Engineer: The target is a DUF600 family protein from unclassified Betaproteobacteria. Its site spans a helical face and two exposed strand edges, which a 79-residue minibinder wraps around.

Target: MQGAAAEADSAGVKAIEAIFACVAQGLPEGWQRAWVVVTEMSGTGKERTFEGRFTLSLEAAGDKRWDFVPCNARSVAEGVYGLNDFLEPEKRNWKVATLLFTPNGRFELKYDYTR

Starting binder: QIPPFARAFFRKLRNGNGDDDDDDDDSLSVVVDPSQYKEDFEEFVKRARERAKNRPIQLREATDEVEDSPFHFRFKVTQ

Backbone model:
Amino acid sequence: MQGAAAEADSAGVKAIEAIFACVAQGLPEGWQRAWVVVTEMSGTGKERTFEGRFTLSLEAAGDKRWDFVPCNARSVAEGVYGLNDFLEPEKRNWKVATLLFTPNGRFELKYDYTR
Amino acid sequence: QIPPFARAFFRKLRNGNGDDDDDDDDSLSVVVDPSQYKEDFEEFVKRARERAKNRPIQLREATDEVEDSPFHFRFKVTQ
């Protein structure tokens, strides 16, 4: 006895929470911005290959970028791809997904369809 | 307990974009306004960092080269 829409909403919110929590565990003191970037490396037939990458900037280091490791790189990278379940099917063929965090709570997820 | 910022983010994601006025079909953006969720997110990050306080922070200067390392993760999906 279960609302399918309510169950889907709960799953989506939990997926987002899990991504954010895992990323946050890898952030050093003084972080200013953090990026999770998932890029399609190749796509032929029924298969697509992606690469997840995790970078940040530090307040004290200006615009220098650092690679960092979240709690689990697989969980974050595959988690970002898994958000496709909540997009309309015609919006799922993005080439780059970029998730941006700031400590003041600004979040942006951008999908780029060309590159 | 589900954080309010995560619920807000999901609702914007399900709409397919955060801005219907985008003239360029080459991109889609979902943005959450921090003025409503700053304390919620700050507390969330604080708890996550406390959970991981004994985990070593791993940093290196970013590189543009693709490589096998803990800083890059490749995966395949079948559809």
């Amino acid at each position: 006895m279960q609302g399918a829409a309510a169950e889907a909403d709960s799953a989506g919110v939990k997926a987002i929470e899990a991504i954010f929590a895992c990323v946050a565990q890898g952030l050093p003191e003084g972080w200013q911005r953090a990026w999770v970037v998932v890029t399609e490396m190749s796509g032929t037939g029924k298969e697509r290959t992606f690469e997840g990458r995790f970078t940040l900037s530090l307040e004290a280091a200006g615009d220098k970028r650092w690679d960092f490791v979240p709690c689990n790189a697989r969980s974050v990278a595959e988690g970002v791809y898994g958000l496709n379940d909540f997009l309309e099917p015609e919006k799922r063929n993005w080439k780059v997904a970029t998730l941006l965090f700031t400590p003041n709570g600004r979040f942006e997820l951008k999908y780029d369809y060309t590159r | 307990q589900i954080p309010p910022f995560a619920r807000a983010f999901f609702r914007k994601l399900r709409n397919g974009n955060g801005d219907d006025d985008d003239d360029d079909d080459d991109s889609l953006s979902v943005v959450v306004d921090p003025s409503q969720y700053k304390e919620d997110f700050e507390e969330f990050v604080k708890r996550a960092r406390e959970r991981a306080k004994n985990r070593p922070i791993q940093l290196r200067e970013a590189t543009d080269e693709v490589e096998d390392s803990p800083f890059h993760f490749r995966f395949k999906v079948t559809q």

Analyst: The structures and the effects of the binder's mutations all come from computation, not experiment.

Engineer: Start with D33P, E42Q and F71S. Binder Asp33 has no stable contact, Glu42 grazes target Pro103, and Phe71 lies against target Asp67, Phe68 and Val69.

Analyst: Predicted binding is improved, and all three carry forward. Binder Gln42 hydrogen-bonds to target Pro103's backbone, and Ser71 pairs backbones with target Phe54. The small serine may let its loop settle closer, though no mutation is isolated.

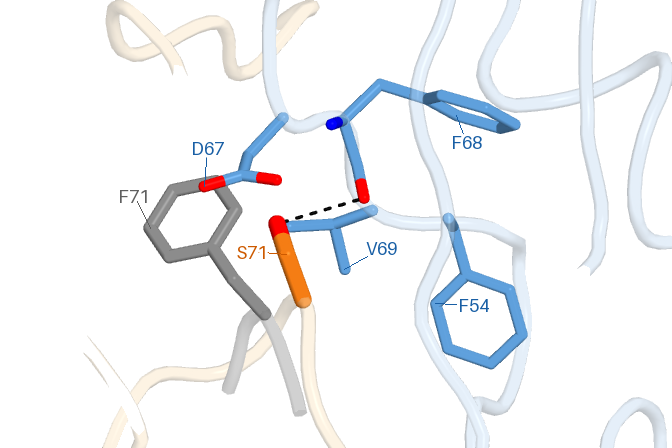
F71S near target Phe54, Asp67, Phe68 and Val69, with the old side chain gray, the new one orange and target residues blue. In every panel, a dashed line is a polar contact in that particular model; only those that persist from model to model count as bonds in the text.

Engineer: What about S35N and F73V? Binder Ser35 is a free loop residue, while Phe73 pairs with target Gly52 and touches target Ala73, Arg74, Ala77 and Glu78.

Analyst: Predicted binding is improved, making this the best design so far. Binder Asn35 gains a backbone hydrogen bond with target Asn104, while Val73 keeps its pairing with less helix contact. The added bond and valine's preference for strands may both help.

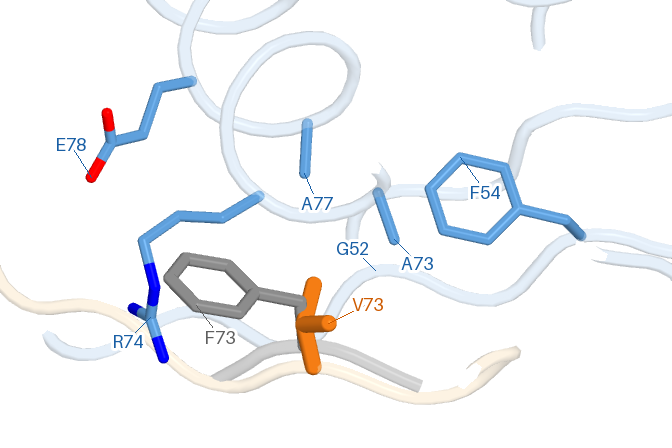
F73V near target Gly52, Ala73, Ala77 and Glu78.

Engineer: And G18N, V32A and R74L? Binder Gly18 grazes target Lys91, Val32 pairs with target Phe107, and Arg74 forms a salt bridge with target Glu51.

Analyst: They reduce predicted binding and are dropped. Binder Asn18 brushes target Glu88, Ala32 stays paired, and Leu74 touches target Glu51 without the bridge. Lost charge or lost hydrophobic bulk could be responsible.

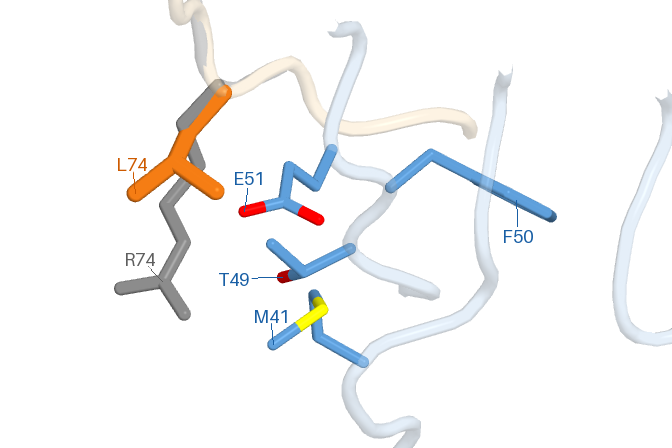
R74L near target Thr49, Phe50 and Glu51.

Engineer: Take F10L and L13Y, in the first helix. Binder Phe10 covers target Asp9, Gly12, Val13, Ile16 and Phe86, and Leu13 meets target Leu83 and Phe86.

Analyst: Predicted binding is greatly reduced, so neither stays. Binder Tyr13 adds hydrogen bonds to target Leu83 and Tyr111, but both positions lose target Phe86. The polar contacts apparently cannot replace that hydrophobic fit.

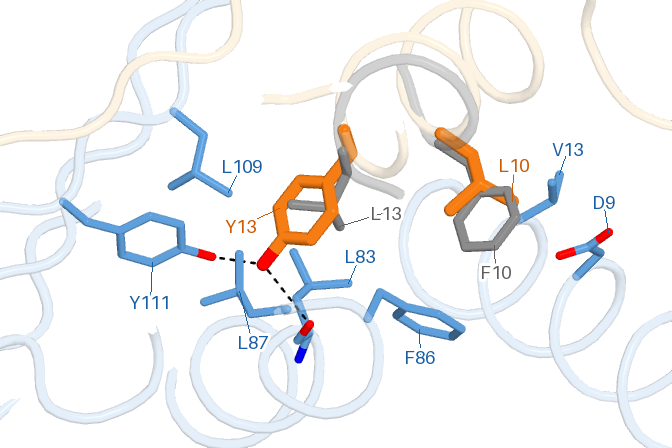
F10L and L13Y near target Val13, Leu83, Phe86 and Tyr111.

Engineer: How do F10M, R60Y and H72S fare? Binder Phe10 fills that same patch, Arg60 pairs with target Asp67, and His72 hydrogen-bonds to target Glu51.

Analyst: Predicted binding is reduced, and the mutant is discarded. Binder Met10 keeps the same neighbours and Tyr60 stays paired, but Ser72 loses target Glu51. That loss, or trading a rigid ring for flexible methionine, may explain it.

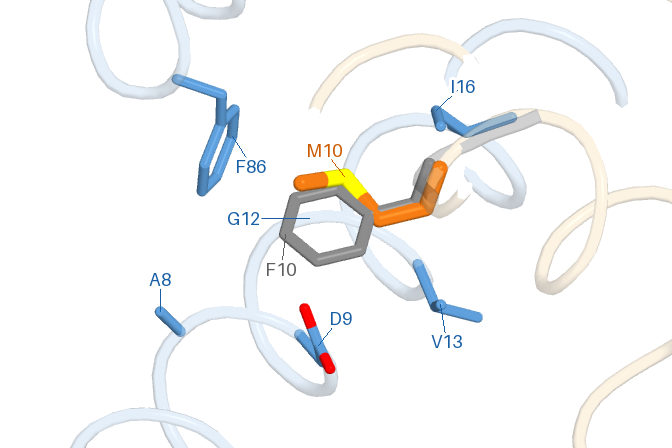
F10M near target Val13, Ile16 and Phe86.

Engineer: What of S27A, F44Q and R74Y? Binder Ser27 skims target Lys110 through Tyr113, Phe44 rests on target Glu17, Phe20 and Ala21, and Arg74 bridges to target Glu51.

Analyst: They sharply reduce predicted binding and are set aside. Binder Ala27 stays peripheral, Tyr74 hydrogen-bonds to target Glu51, and Gln44 retains only target Phe20. The binder's N-terminus also loses contacts, so polar glutamine may unsettle a shared hydrophobic cluster.

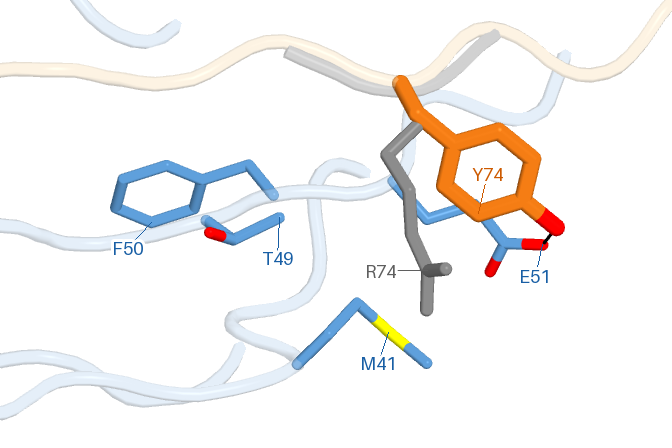
R74Y near target Thr49, Phe50 and Glu51.

Engineer: Consider V30I, A48S and A62P. Binder Val30 pairs with target Leu109, Ala48 touches target Ala24, and Ala62 pairs with target Arg65.

Analyst: Predicted binding is about unchanged, so none is kept. Binder Ile30 reaches target Tyr111, Ser48 shifts to target Ala21, and Pro62, lacking an amide hydrogen, loses its pairing. Binder Arg74's salt bridge also disappears, suggesting it is dispensable.

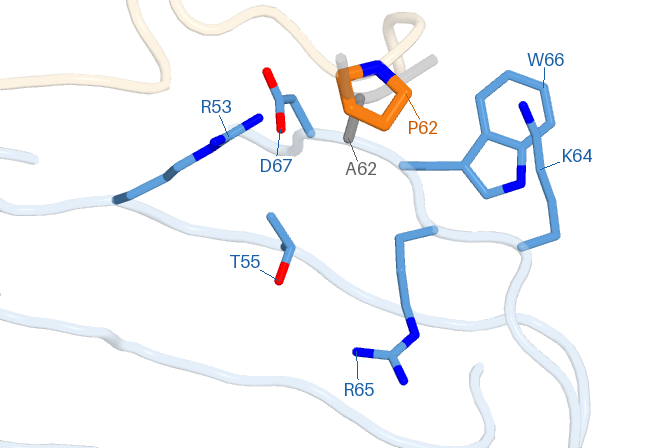
A62P near target Arg65 and Trp66.

Engineer: And E61P with T63S? Binder Glu61 lies against target Lys64 and Trp66, and Thr63's backbone bonds to target Arg53.

Analyst: Predicted binding is essentially unchanged, and the best design so far stands. Binder Pro61 keeps both neighbours, and Ser63 adds a bond to target Asp67. Neither original side chain seems essential.

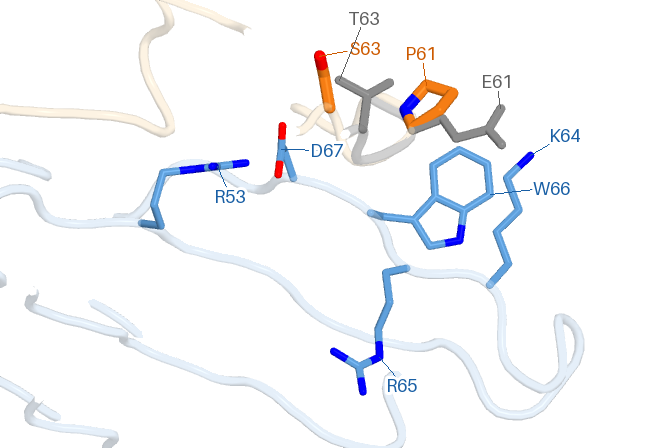
E61P and T63S near target Arg53, Lys64, Trp66 and Asp67.

Engineer: What about F9Y, R60K and S71F? Binder Phe9 sits among target Ile16, Phe20, Leu99 and Leu109. Binder Arg60 and Ser71 pair with target Asp67 and Phe54, respectively.

Analyst: Greatly reduced predicted binding rules this mutant out. Binder Lys60 stays paired, but Phe71 loses its pairing and Tyr9 has no stable contact. The greasy pocket plausibly resists a hydroxyl, though the reversion may contribute.

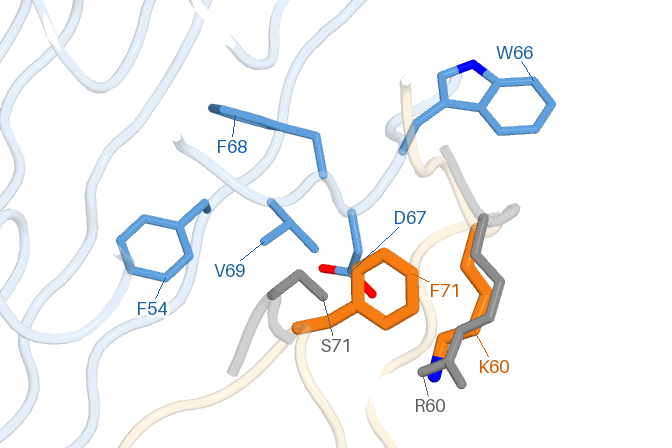
S71F and R60K near target Phe54, Asp67 and Val69.

Engineer: Take F41I and A62Y. Binder Phe41 nestles among target Phe20, Trp31, Pro103, Gly105 and Phe107, and Ala62 touches target Arg65 and Trp66.

Analyst: Predicted binding is strongly reduced, and both are dropped. Binder Tyr62 trades target Trp66 for Arg53 and Thr55, while Ile41 loses target Phe20 and Trp31. Isoleucine may be too short for this aromatic pocket.

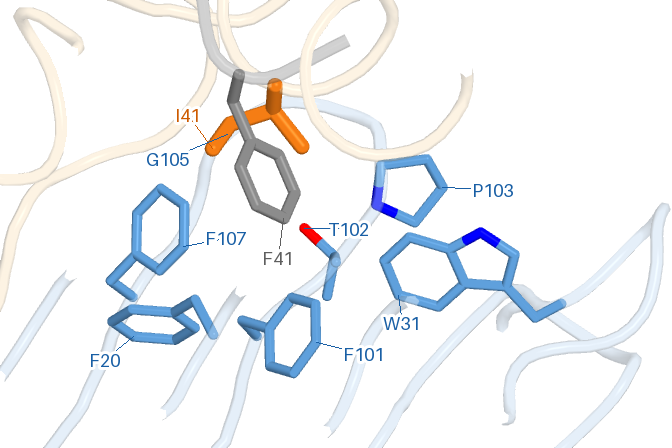
F41I near target Phe20, Trp31 and Phe107.

Engineer: What if A48S and E61P come together? Binder Ala48 touches target Ala24, and Glu61 touches target Lys64 and Trp66.

Analyst: That leaves predicted binding about unchanged, and neither is adopted. Binder Ser48 moves to target Ala21, and Pro61 retains only target Trp66. Both positions appear tolerant.

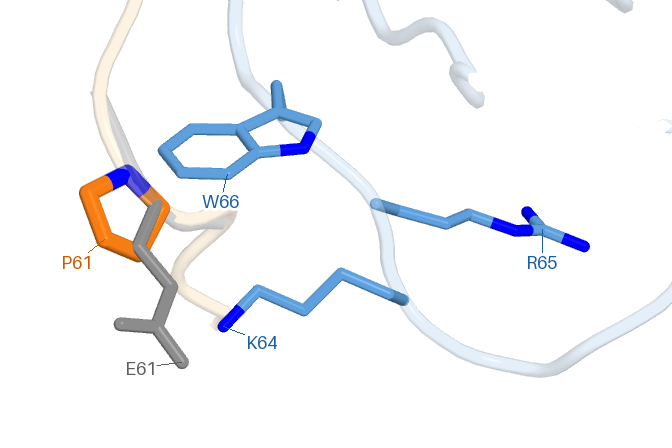
E61P near target Lys64, Arg65 and Trp66.

Engineer: And V30I with A62P, where the binder pairs with target Leu109 and Arg65?

Analyst: Predicted binding is effectively unchanged, so neither carries forward. Binder Ile30 again gains target Tyr111, and Pro62 loses its backbone bond. The effects may be small or may cancel.

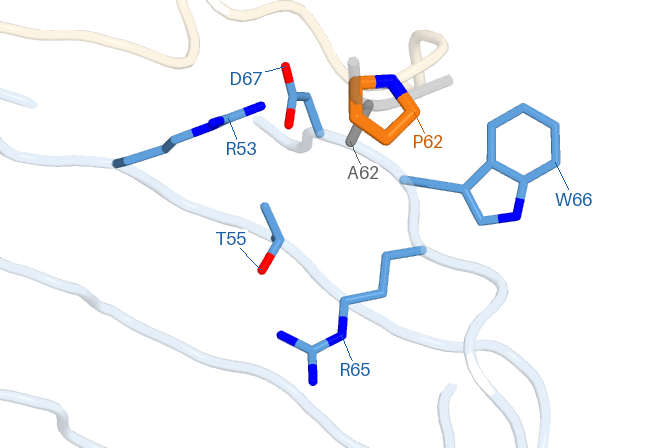
A62P near target Arg53, Arg65 and Trp66.

Engineer: How about I2L and F9L? Binder Ile2 touches target Val13, and Phe9 contacts target Ile16, Phe20, Leu99 and Leu109.

Analyst: They improve predicted binding, and this becomes the best design so far. Binder Leu2 adds target Lys14, while Leu9 meets target Ile16, Phe20 and Phe107. Binder Ala6 and Arg7 also gain contacts, suggesting that the first helix seats more closely.

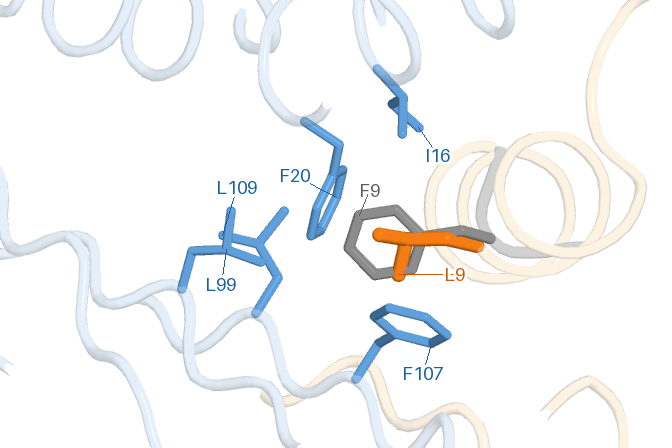
F9L near target Ile16, Phe20 and Phe107.

Engineer: Consider A62L, T63H and F75L. Binder Ala62 touches target Arg65 and Trp66, Thr63 bonds to target Arg53, and Phe75 sits among target Val38, Phe50, Ala77, Glu78 and Tyr81.

Analyst: Predicted binding is reduced, so they are discarded. Backbone bonds persist, but binder Leu62 loses target Trp66, and Leu75 loses target Val38 and Tyr81. An underfilled pocket is a likely cause.

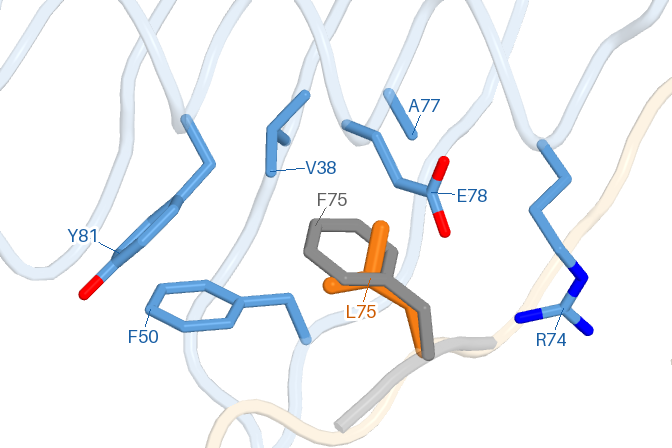
F75L near target Val38, Phe50 and Tyr81.

Engineer: What of Q42G and Q58E? Binder Gln42 bonds to target Pro103, and Gln58 touches target Val69.

Analyst: With predicted binding about unchanged, both glutamines stay. Binder Glu58 keeps its contact, while Gly42 loses the hydrogen bond, which probably contributes little.

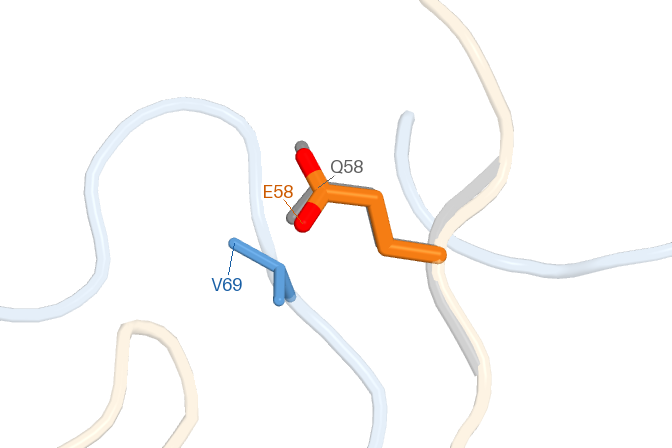
Q58E beside target Val69.

Engineer: And L28T with R60P? Binder Leu28 pairs with and leans on target Tyr111, while Arg60 pairs with target Asp67.

Analyst: Predicted binding is greatly reduced, and neither is kept. Binder Thr28 retains only its backbone bond, Pro60 loses its pairing, and nearby Ile57 loses contacts too. Tyrosine and lysine preserve that pairing, so proline probably disrupts the strand, though losing leucine may also matter.

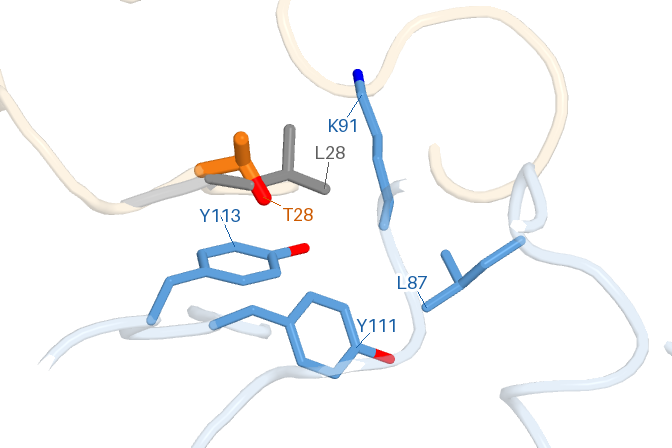
L28T near target Leu87, Tyr111 and Tyr113.

Engineer: Take D24E, A48M and R49G. Binder Asp24 sits near the like-charged target Asp112, Ala48 touches target Ala24, and Arg49 bonds to target Leu27's backbone.

Analyst: Predicted binding is roughly unchanged, so none is adopted. Binder Met48 adds target Ala21, while Glu24 and Gly49 make no lasting contact. Added contact and eased repulsion may offset the lost bond.

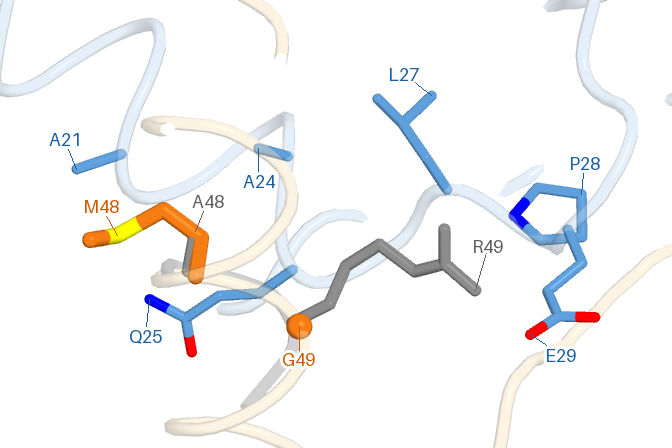
A48M and R49G near target Ala21, Ala24 and Leu27.

Engineer: How do L2V and D26Y fare? Binder Leu2 touches target Val13 and Lys14, and Asp26 pairs with target Tyr113 and touches target Thr114.

Analyst: They leave predicted binding about unchanged and are not kept. Binder Val2 loses target Lys14, apparently a minor contact, while Tyr26 preserves both interactions.

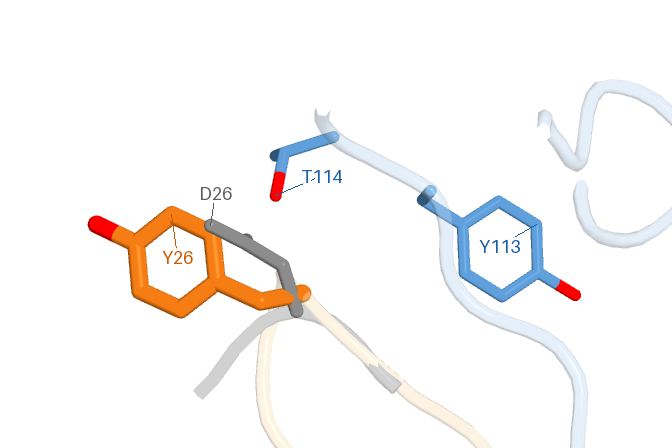
D26Y near target Tyr113 and Thr114.

Engineer: What about D26T, Q42P and V45R? Binder Asp26 pairs with target Tyr113, Gln42 bonds to target Pro103, and Val45 touches target Ala24.

Analyst: Predicted binding is sharply reduced, and the mutant is dropped. Binder Thr26 stays paired and Arg45 bonds to target Leu27, but Pro42 and the N-terminus lose contacts. Proline within the second helix, or a bulky charge replacing valine, may distort the fit.

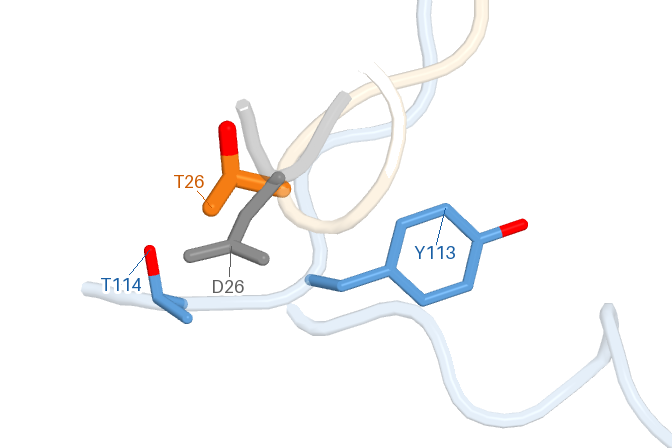
D26T near target Tyr113 and Thr114.

Engineer: Which design is best overall?

Analyst: The one carrying I2L, F9L, D33P, S35N, E42Q, F71S and F73V, whose predicted binding is greatly improved over the start: QLPPFARALFRKLRNGNGDDDDDDDDSLSVVVPPNQYKEDFQEFVKRARERAKNRPIQLREATDEVEDSPSHVRFKVTQ

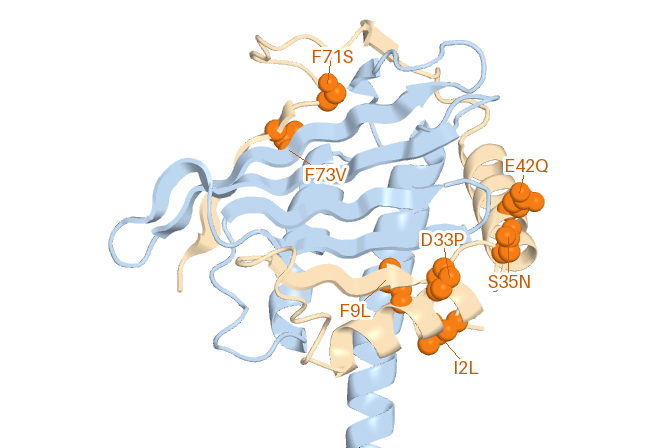
The final complex, with the target pale blue, the binder pale orange and side chains that differ from the start as orange spheres.

Engineer: So what does this target want from a binder?

Analyst: The predictions favor hydrophobic anchors combined with backbone pairing, although grouped mutations make individual roles uncertain. On the binder, they favor phenylalanine at 10 against target Ile16 and Phe86, at 41 and 44 around target Phe20, and at 75 between target Phe50 and Tyr81. Leucine suits binder positions 9, 13 and 28. Pairing runs through binder residues 26 to 32, 60 and 71 to 79, with compact side chains favored at 71 and 73, and Asn35 adds another backbone bond.

Binder positions 48, 58 and 61 appear tolerant. The predictions argue against shrinking the four aromatic anchors, putting polar groups at hydrophobic contacts, or placing proline at binder position 42 or 60.